# Editing a minibinder against a Methanosarcina cofactor biosynthesis protein

A phenylalanine on a beta sheet, met by both a loop and a helix of the binder, marked this site. The target was a dinitrogenase iron-molybdenum cofactor biosynthesis domain-containing protein from Methanosarcina.

Target sequence: MEIKAMKVAVISTDGKVINQHFGKASRFYIFEIGEGKIQFLEVRECTPLCGSADYGNPEEVLNKTISVILDCEALLCARIGSKPQEELRKKGIEPIEAPYLIDEALNNILTGE

Starting 76-residue binder: NQELQNLSNEEMLYFLIFIIARAYVKQGRDPERLVRIIVRLAKLAGQSVRAALEYVKRLFPDNPEVQREAEKYLSQ

Folding the sequences together gives this model.
């Protein structure tokens, strides 16, 4: 059956910038695209990989973080290491490094032709 | 200052197009795949594919591969 919607996760600390390394992420902004619209759905919180009080091995911490966004097809973040990128792709989540201010993108849209 | 959660449908589409397209070009990724992604996003969002691809062309006026791949789709 064809999937008629997709979800995208964006890492941001304040909803204004894509400025966080994946390992420092504490919030994912989730967007759904489909059925003729794009919608902000929710913010999902997670414990950052760096400085986590949950002290299993690094792969357990990584898998826990990835589990927050398993329903997403893409993740936008400022930086992400090669190991997390590989694990995300194995789960069908495309990582995209995009360290931009949201206002920069919006200004381009509003002032463009 | 707008936040991600306050964007209109059209603003969100073009935000995603801007971010993804610039990341692809900066990283030297395949412009044909970029065009396919942009087309899919526009269709899912119920927005004009032509407008979305014209915007991508405006983002990269000096990138002949992006121009060519976008025009290939538009000429179908």
């Amino acid at each position: 059956m064809e999937i008629k919607a997709m979800k995208v996760a964006v890492i941001s600390t304040d909803g204004k910038v894509i400025n966080q390394h994946f390992g420092k992420a504490s919030r994912f902004y989730i967007f759904e695209i489909g059925e003729g619209k794009i919608q902000f759905l929710e913010v999902r919180e997670c414990t950052p990989l760096c400085g986590s009080a949950d002290y299993g091995n690094p792969e357990e911490v990584l898998n826990k973080t990835i589990s927050v966004i398993l329903d997403c097809e893409a993740l936008l973040c400022a930086r992400i290491g090669s190991k997390p990128q590989e694990e995300l792709r194995k789960k069908g989540i495309e990582p995209i490094e995009a360290p931009y201010l949201i206002d920069e993108a919006l200004n381009n849209i509003l002032t463009g032709e | 200052n707008q936040e991600l959660q306050n964007l209109s449908n059209e603003e969100m589409l073009y935000f995603l197009i801007f971010i993804i397209a610039r990341a692809y070009v900066k990283q030297g990724r395949d412009p044909e795949r970029l065009v396919r992604i942009i087309v899919r996003l526009a269709k899912l969002a119920g927005q004009s594919v032509r407008a979305a691809l014209e915007y991508v062309k405006r983002l990269f006026p000096d990138n002949p591969e992006v121009q060519r791949e976008a025009e290939k789709y538009l000429s179908q």

All structures and outcomes here came from computation, with nothing measured at the bench. Each design was made from the best binder so far, the incumbent, and compared with it. Edits always refer to the binder.

## 1. E11K+L44I

E11K+L44I ranked worse than the starting design. Binder Glu11 had rested against target Leu106, while binder Leu44 lay among target Lys4, Met6, Ile33 and Gly34 and made backbone hydrogen bonds there. The variant could not be placed reliably, so either the charge reversal or the beta-branched isoleucine may have been responsible.

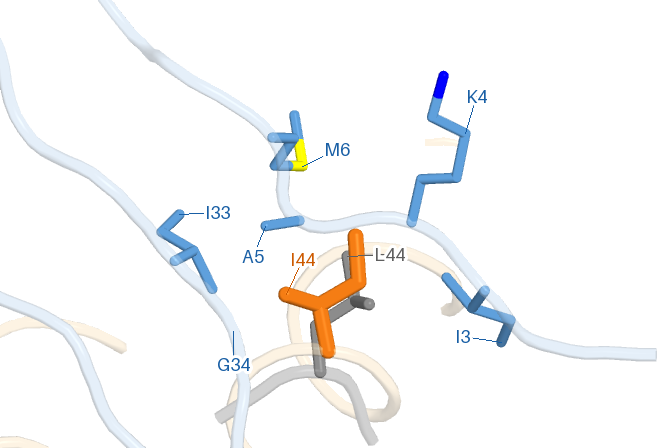
L44I near target Lys4, Met6 and Ile33, with the old side chain gray, the new one orange and target residues blue. Only one of the repeated predictions is pictured each time, with dashes for its possible hydrogen bonds; only those that persist from model to model count as bonds in the text.

## 2. A23G

A23G ranked about the same and was not kept. Ala23, in the binder's first helix, had only grazed target Ile96, Glu97, Ala98 and Tyr100. Its methyl group probably contributed little, although the variant's placement was uncertain.

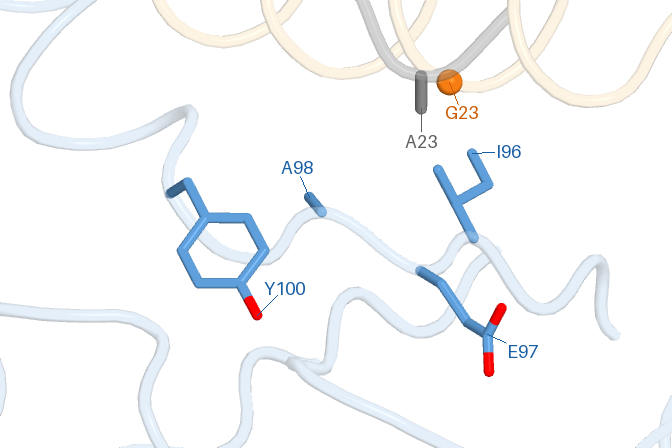
A23G beside target Ile96, Glu97, Ala98 and Tyr100.

## 3. E3R+A45F

With E3R+A45F, the design ranked worse. Binder Glu3 had touched target Lys16, and binder Ala45 had met target Ile38. Arginine might repel the lysine and phenylalanine might crowd a close approach, but no dependable model distinguished these explanations.

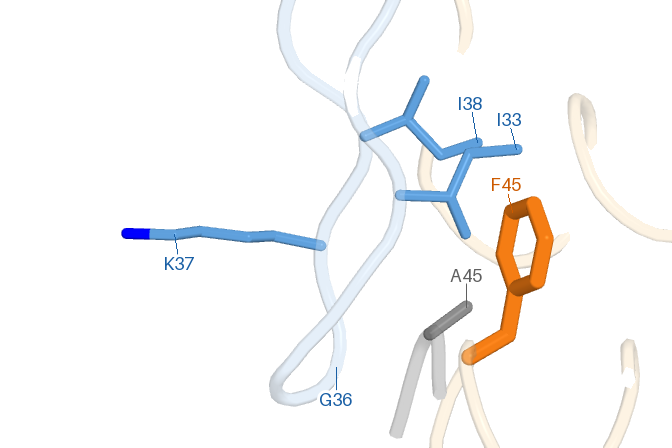
A45F near target Ile33, Lys37 and Ile38.

## 4. I19F+L44N

I19F+L44N ranked worse. Binder Ile19 had nestled against target Ile18, Leu76 and Tyr100. The edits enlarged that side chain and put a polar amide where binder Leu44 had met target Met6 and Ile33. Either could have spoiled hydrophobic packing, though the new contacts were unresolved.

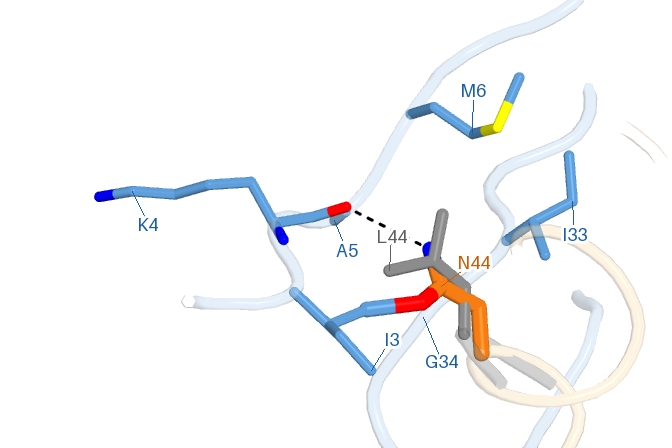
L44N near target Lys4, Met6 and Ile33.

## 5. N1Y+L4S

The N1Y+L4S design ranked worse. Binder Asn1 had been peripheral, whereas binder Leu4 filled a pocket formed by target Val10, Gly15, Tyr29, Phe31 and Ile102. Small, polar serine plausibly left it underfilled, but the edits were not separated and no trustworthy pose emerged.

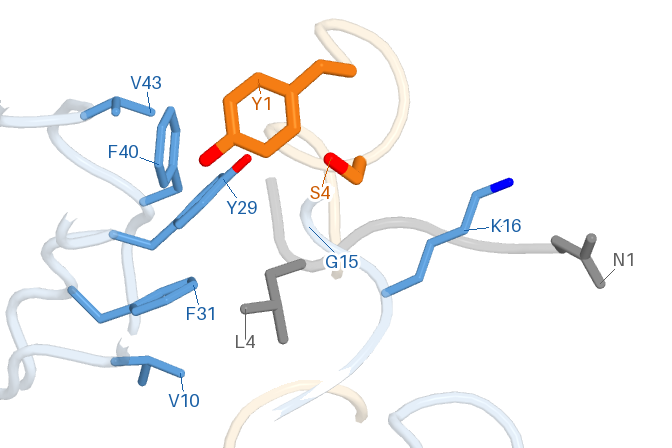
L4S and N1Y laid onto the earlier design's pose, near target Val10, Lys16, Tyr29 and Phe31.

## 6. N9E+M12Q

N9E+M12Q ranked better and became the incumbent. Binder Gln12 kept methionine's contacts with target Phe31 and Ile38, reached target Gln39 and hydrogen-bonded to the backbone of target Phe40. Binder Glu9 leaned on target Ile38, giving up asparagine's hydrogen bond to that backbone and its contact with target Lys37. Binder Leu44 and Ala45 also gained backbone bonds to Lys37. An amide suits a strand's exposed backbone, which may explain the gain, although neither edit was tested alone.

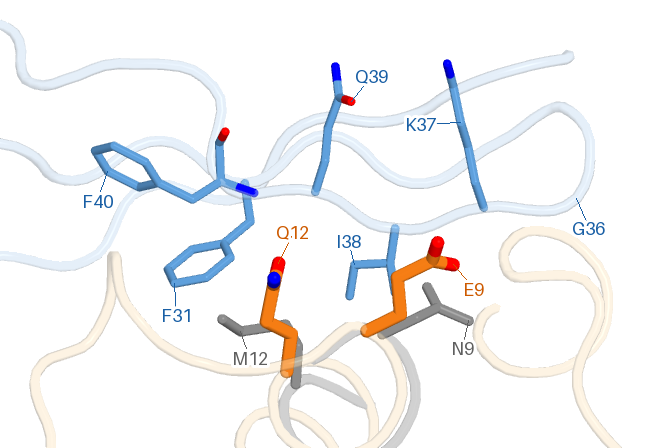
M12Q and N9E beside target Phe31, Lys37, Ile38, Gln39 and Phe40.

## 7. L4F

L4F ranked worse than the new incumbent. The ring retained leucine's neighbors and added target Ser12 and Phe40, but the backbone hydrogen bond to target Gly15 disappeared. The pocket seemed to suit leucine's size and shape better, despite the added contacts.

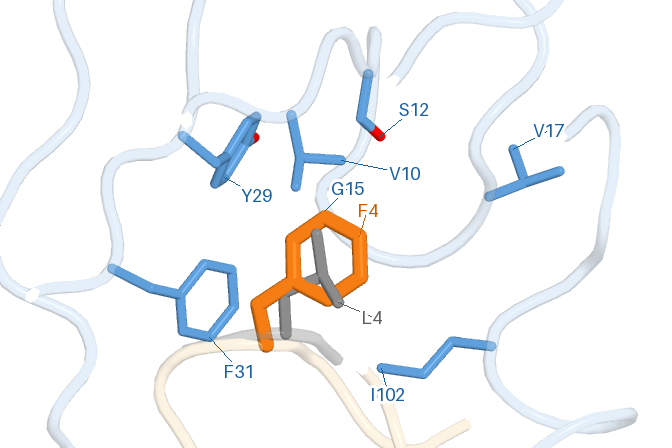
L4F among target Val10, Ser12, Gly15, Tyr29 and Phe31.

## 8. L4F+R22H

L4F+R22H ranked far worse. Binder Arg22 had lain against target Tyr100 and formed a salt bridge with target Glu104, which a shorter, mostly neutral histidine would struggle to maintain. The steeper drop than with L4F alone suggested an added cost from R22H, though the complex could not be modelled confidently.

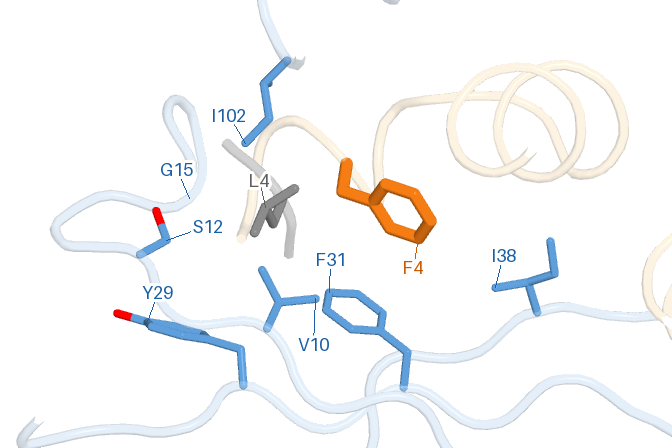
L4F near target Val10, Tyr29, Phe31 and Ile102.

## 9. Q2K

Q2K ranked better and was carried forward. Binder Gln2 had only brushed the target, whereas lysine lay against target Leu106 and Leu110, probably using the hydrocarbon part of its long side chain. Elsewhere, binder Tyr55 gained contact with target Asn108, and binder Tyr14 lost target Ile109.

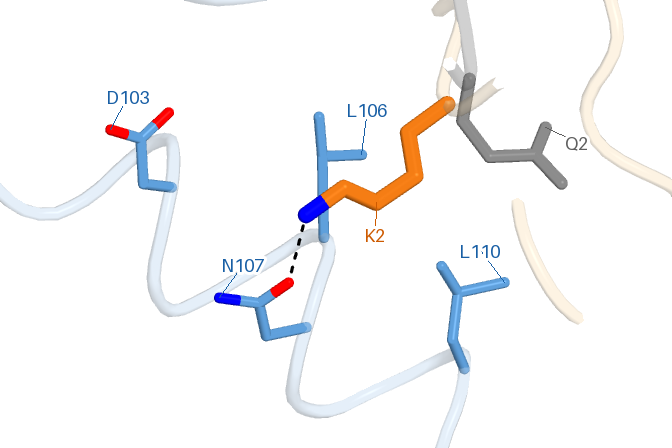
Q2K beside target Asp103, Leu106 and Leu110.

## 10. Q5L

With Q5L, the design ranked far worse. Leucine touched target Phe40 as glutamine had, but binder Lys2 lost target Leu106, and binder Leu4 lost both target Val10 and its backbone bond to target Gly15. The more hydrophobic side chain apparently unsettled the surrounding N-terminal loop.

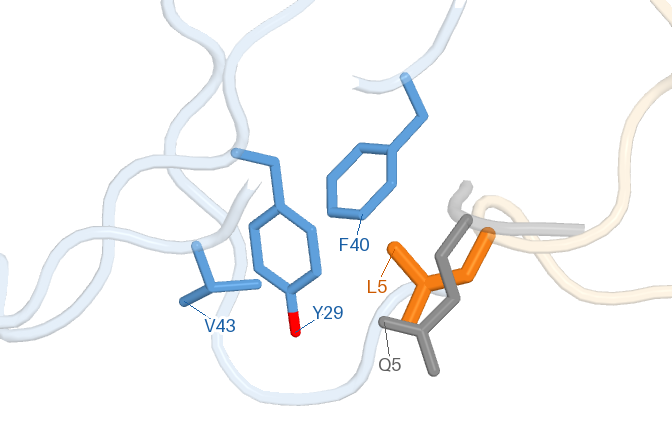
Q5L near target Tyr29, Phe40 and Val43.

## 11. L4F+A23G

L4F+A23G ranked far worse. Binder Leu4 had occupied its pocket, while binder Ala23 skimmed target Ile96, Glu97 and Leu101. With no reliable structure for the variant, the earlier single edits pointed mainly to phenylalanine, although glycine might also have loosened the helix.

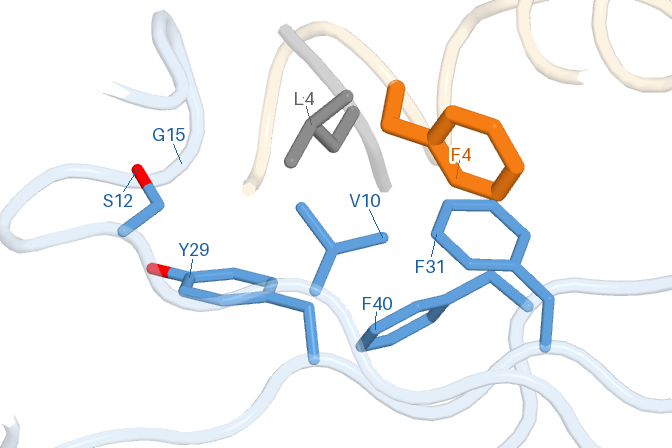
L4F laid onto the earlier design's pose, among target Val10, Gly15, Tyr29 and Phe31.

## 12. Y24F+L41M

Y24F+L41M ranked better, and both edits stayed. Binder Met41 preserved leucine's contact with target Met6 and extended to target Ile33, while binder position 24 made no consistent target contact before or after. Binder Arg40 gained target Met6, and binder Leu16 lost target Ile33. Methionine's flexible reach offered a plausible explanation, but an effect of Phe24 within the binder remained possible.

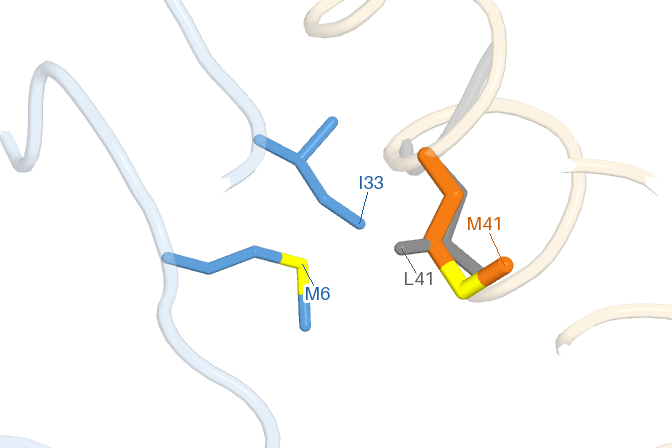
L41M beside target Met6 and Ile33.

## 13. K26H+L44E

The K26H+L44E design ranked worse. Binder His26 engaged target Tyr100 more fully than lysine had. Binder Glu44 still met target Met6 and Ile33 and made backbone hydrogen bonds, but lost leucine's packing against target Lys4 and Gly34. Binder Leu16 also lost target Val8. A carboxylate on this hydrophobic patch may have outweighed any benefit from histidine.

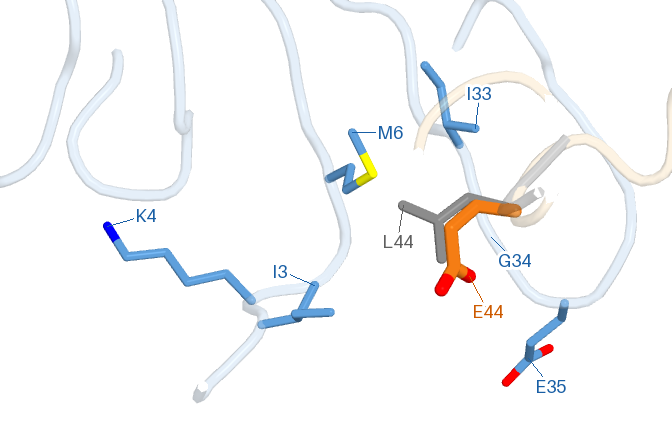
L44E near target Lys4, Met6, Ile33 and Gly34.

## 14. L4F

On this incumbent, L4F ranked far worse. Phenylalanine added target Ser12 and Lys16 and this time kept the bond to target Gly15, so losing that bond could not be the general explanation. Binder Gln12 lost its hydrogen bond to the backbone of target Gln39, hinting that accommodating the ring shifted neighboring contacts.

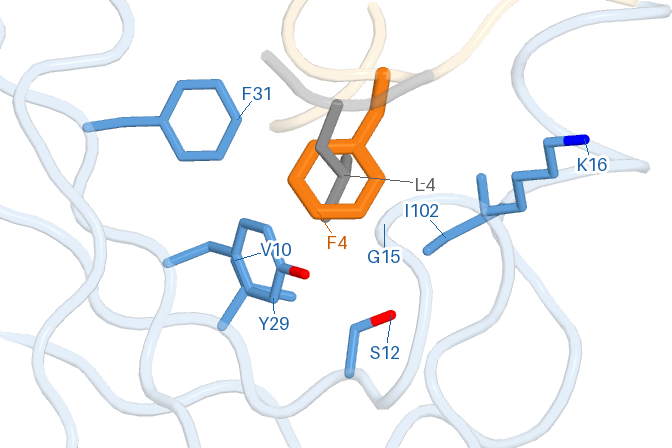
L4F among target Ser12, Gly15, Lys16, Tyr29 and Phe31.

## 15. F18N+K26R

F18N+K26R ranked better and replaced the incumbent. Binder Phe18 had covered target Glu104, Ala105 and Asn108, whereas asparagine touched only Ala105. Binder Arg26, like lysine, hardly reached target Tyr100. Binder Leu13 and Leu16 gained target Ile38 and Phe31 respectively, while binder Tyr55 lost its hydrogen bond and packing with target Asn108. The first helix may have settled toward the sheet, but the contacts did not clearly explain the gain or assign it to either edit.

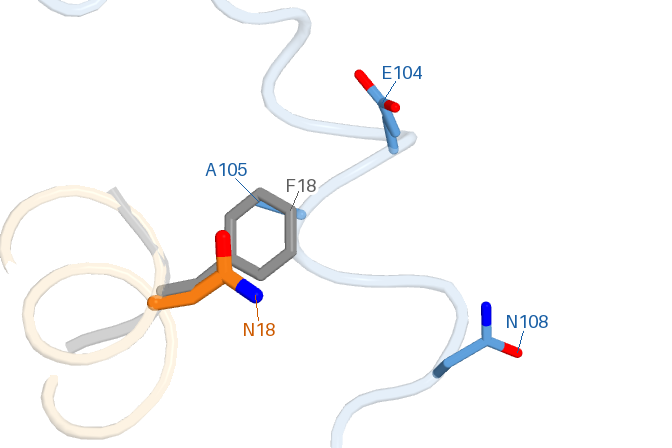
F18N beside target Glu104, Ala105 and Asn108.

## 16. L4F+R22H

L4F+R22H ranked far worse than the updated incumbent. Binder His22 had no stable target contact, forfeiting arginine's hold on target Tyr100 and Glu104, and binder Ile19 lost target Ala105. Binder Phe4 spread to target Ser12, Lys16 and Val17, evidently without compensating.

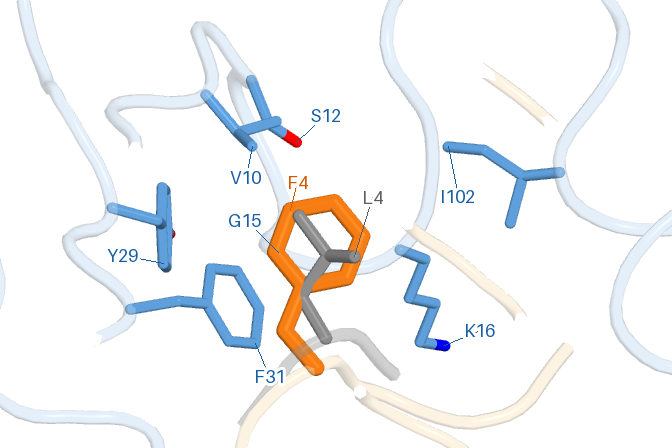
L4F near target Ser12, Lys16, Tyr29, Phe31 and Ile102.

## 17. Q5P+R22H

With Q5P+R22H, the design ranked worse. Binder Pro5 kept target Phe40 and added target Tyr29, but binder Lys2 lost target Leu106, as it had with Q5L. Binder His22 touched target Leu101 in place of Tyr100 and Glu104. Both a disturbed loop and the missing salt bridge could have contributed.

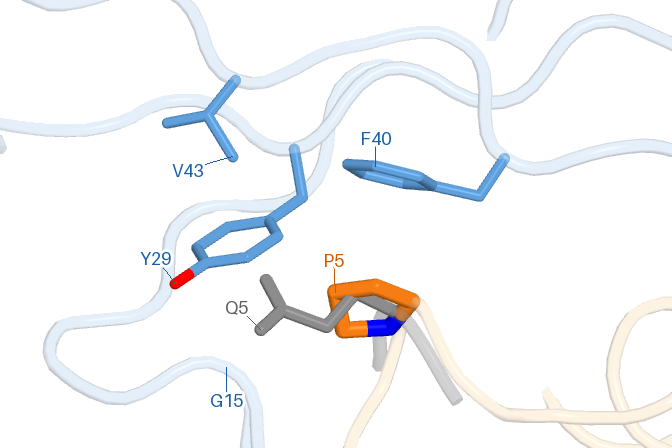
Q5P beside target Tyr29, Phe40 and Val43.

## 18. L4F+N63H

L4F+N63H ranked worse. Binder Phe4 lost leucine's contact with target Val10 and the backbone bond to target Gly15. Binder position 63 made no lasting target contact with either side chain, leaving the pocket edit as the likelier cause.

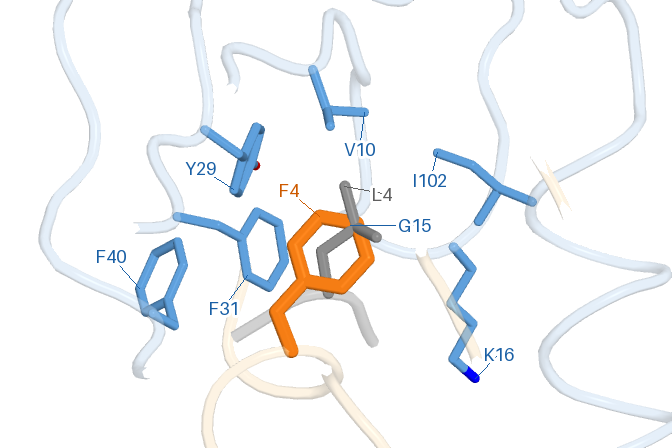
L4F among target Val10, Gly15, Tyr29, Phe31 and Ile102.

## What the predictions favored

Design 15 was the best overall. It carried Q2K+N9E+M12Q+F18N+Y24F+K26R+L41M, ranked far better than the start and had a confidently predicted interface.

Final sequence: NKELQNLSEEEQLYFLINIIARAFVRQGRDPERLVRIIVRMAKLAGQSVRAALEYVKRLFPDNPEVQREAEKYLSQ

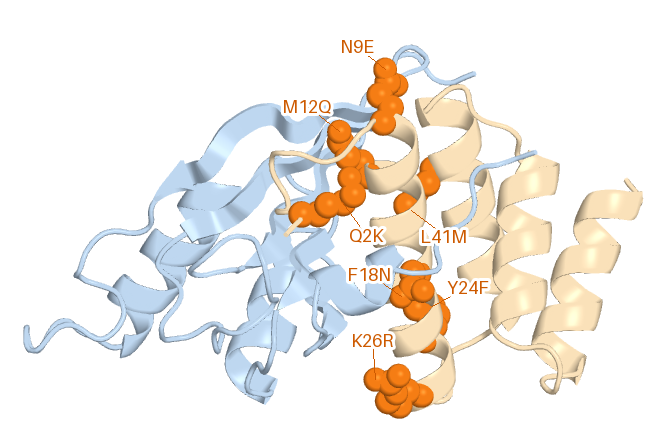
The whole final complex, with the target pale blue, the binder pale orange and side chains that differ from the start as orange spheres.

In the binder's N-terminal loop, the predictions favored Leu4 in the pocket around target Tyr29 and Phe31, flanked by Lys2 against target Leu106 and Gln5 against target Phe40.

Along the first helix, they favored a hydrophobic face with polar partners at its edges. Binder Leu13, Phe15, Leu16, Ile19 and Ile20 supplied the face, Gln12 bonded to the backbone of target Gln39 and Phe40, and the long, positive Arg22 reached target Glu104. In the second helix, nonpolar Met41 and Leu44 covered target Met6 and Ile33, while Leu44 and small Ala45 made backbone bonds to target Lys37. Binder Arg29 and Arg33 paired with target Glu94, and binder Arg40 with target Glu2 and Glu73, though these arginines were never edited.

The clearest edits to avoid were L4F and Q5L, each unfavorable alone. Paired edits argued more tentatively against Ser4, Pro5, His22, phenylalanine at binder position 19 or 45, and isoleucine, asparagine or glutamate at 44. Overall, the predictions favored side chains that fitted without displacing their neighbors over ones that simply touched more of the target.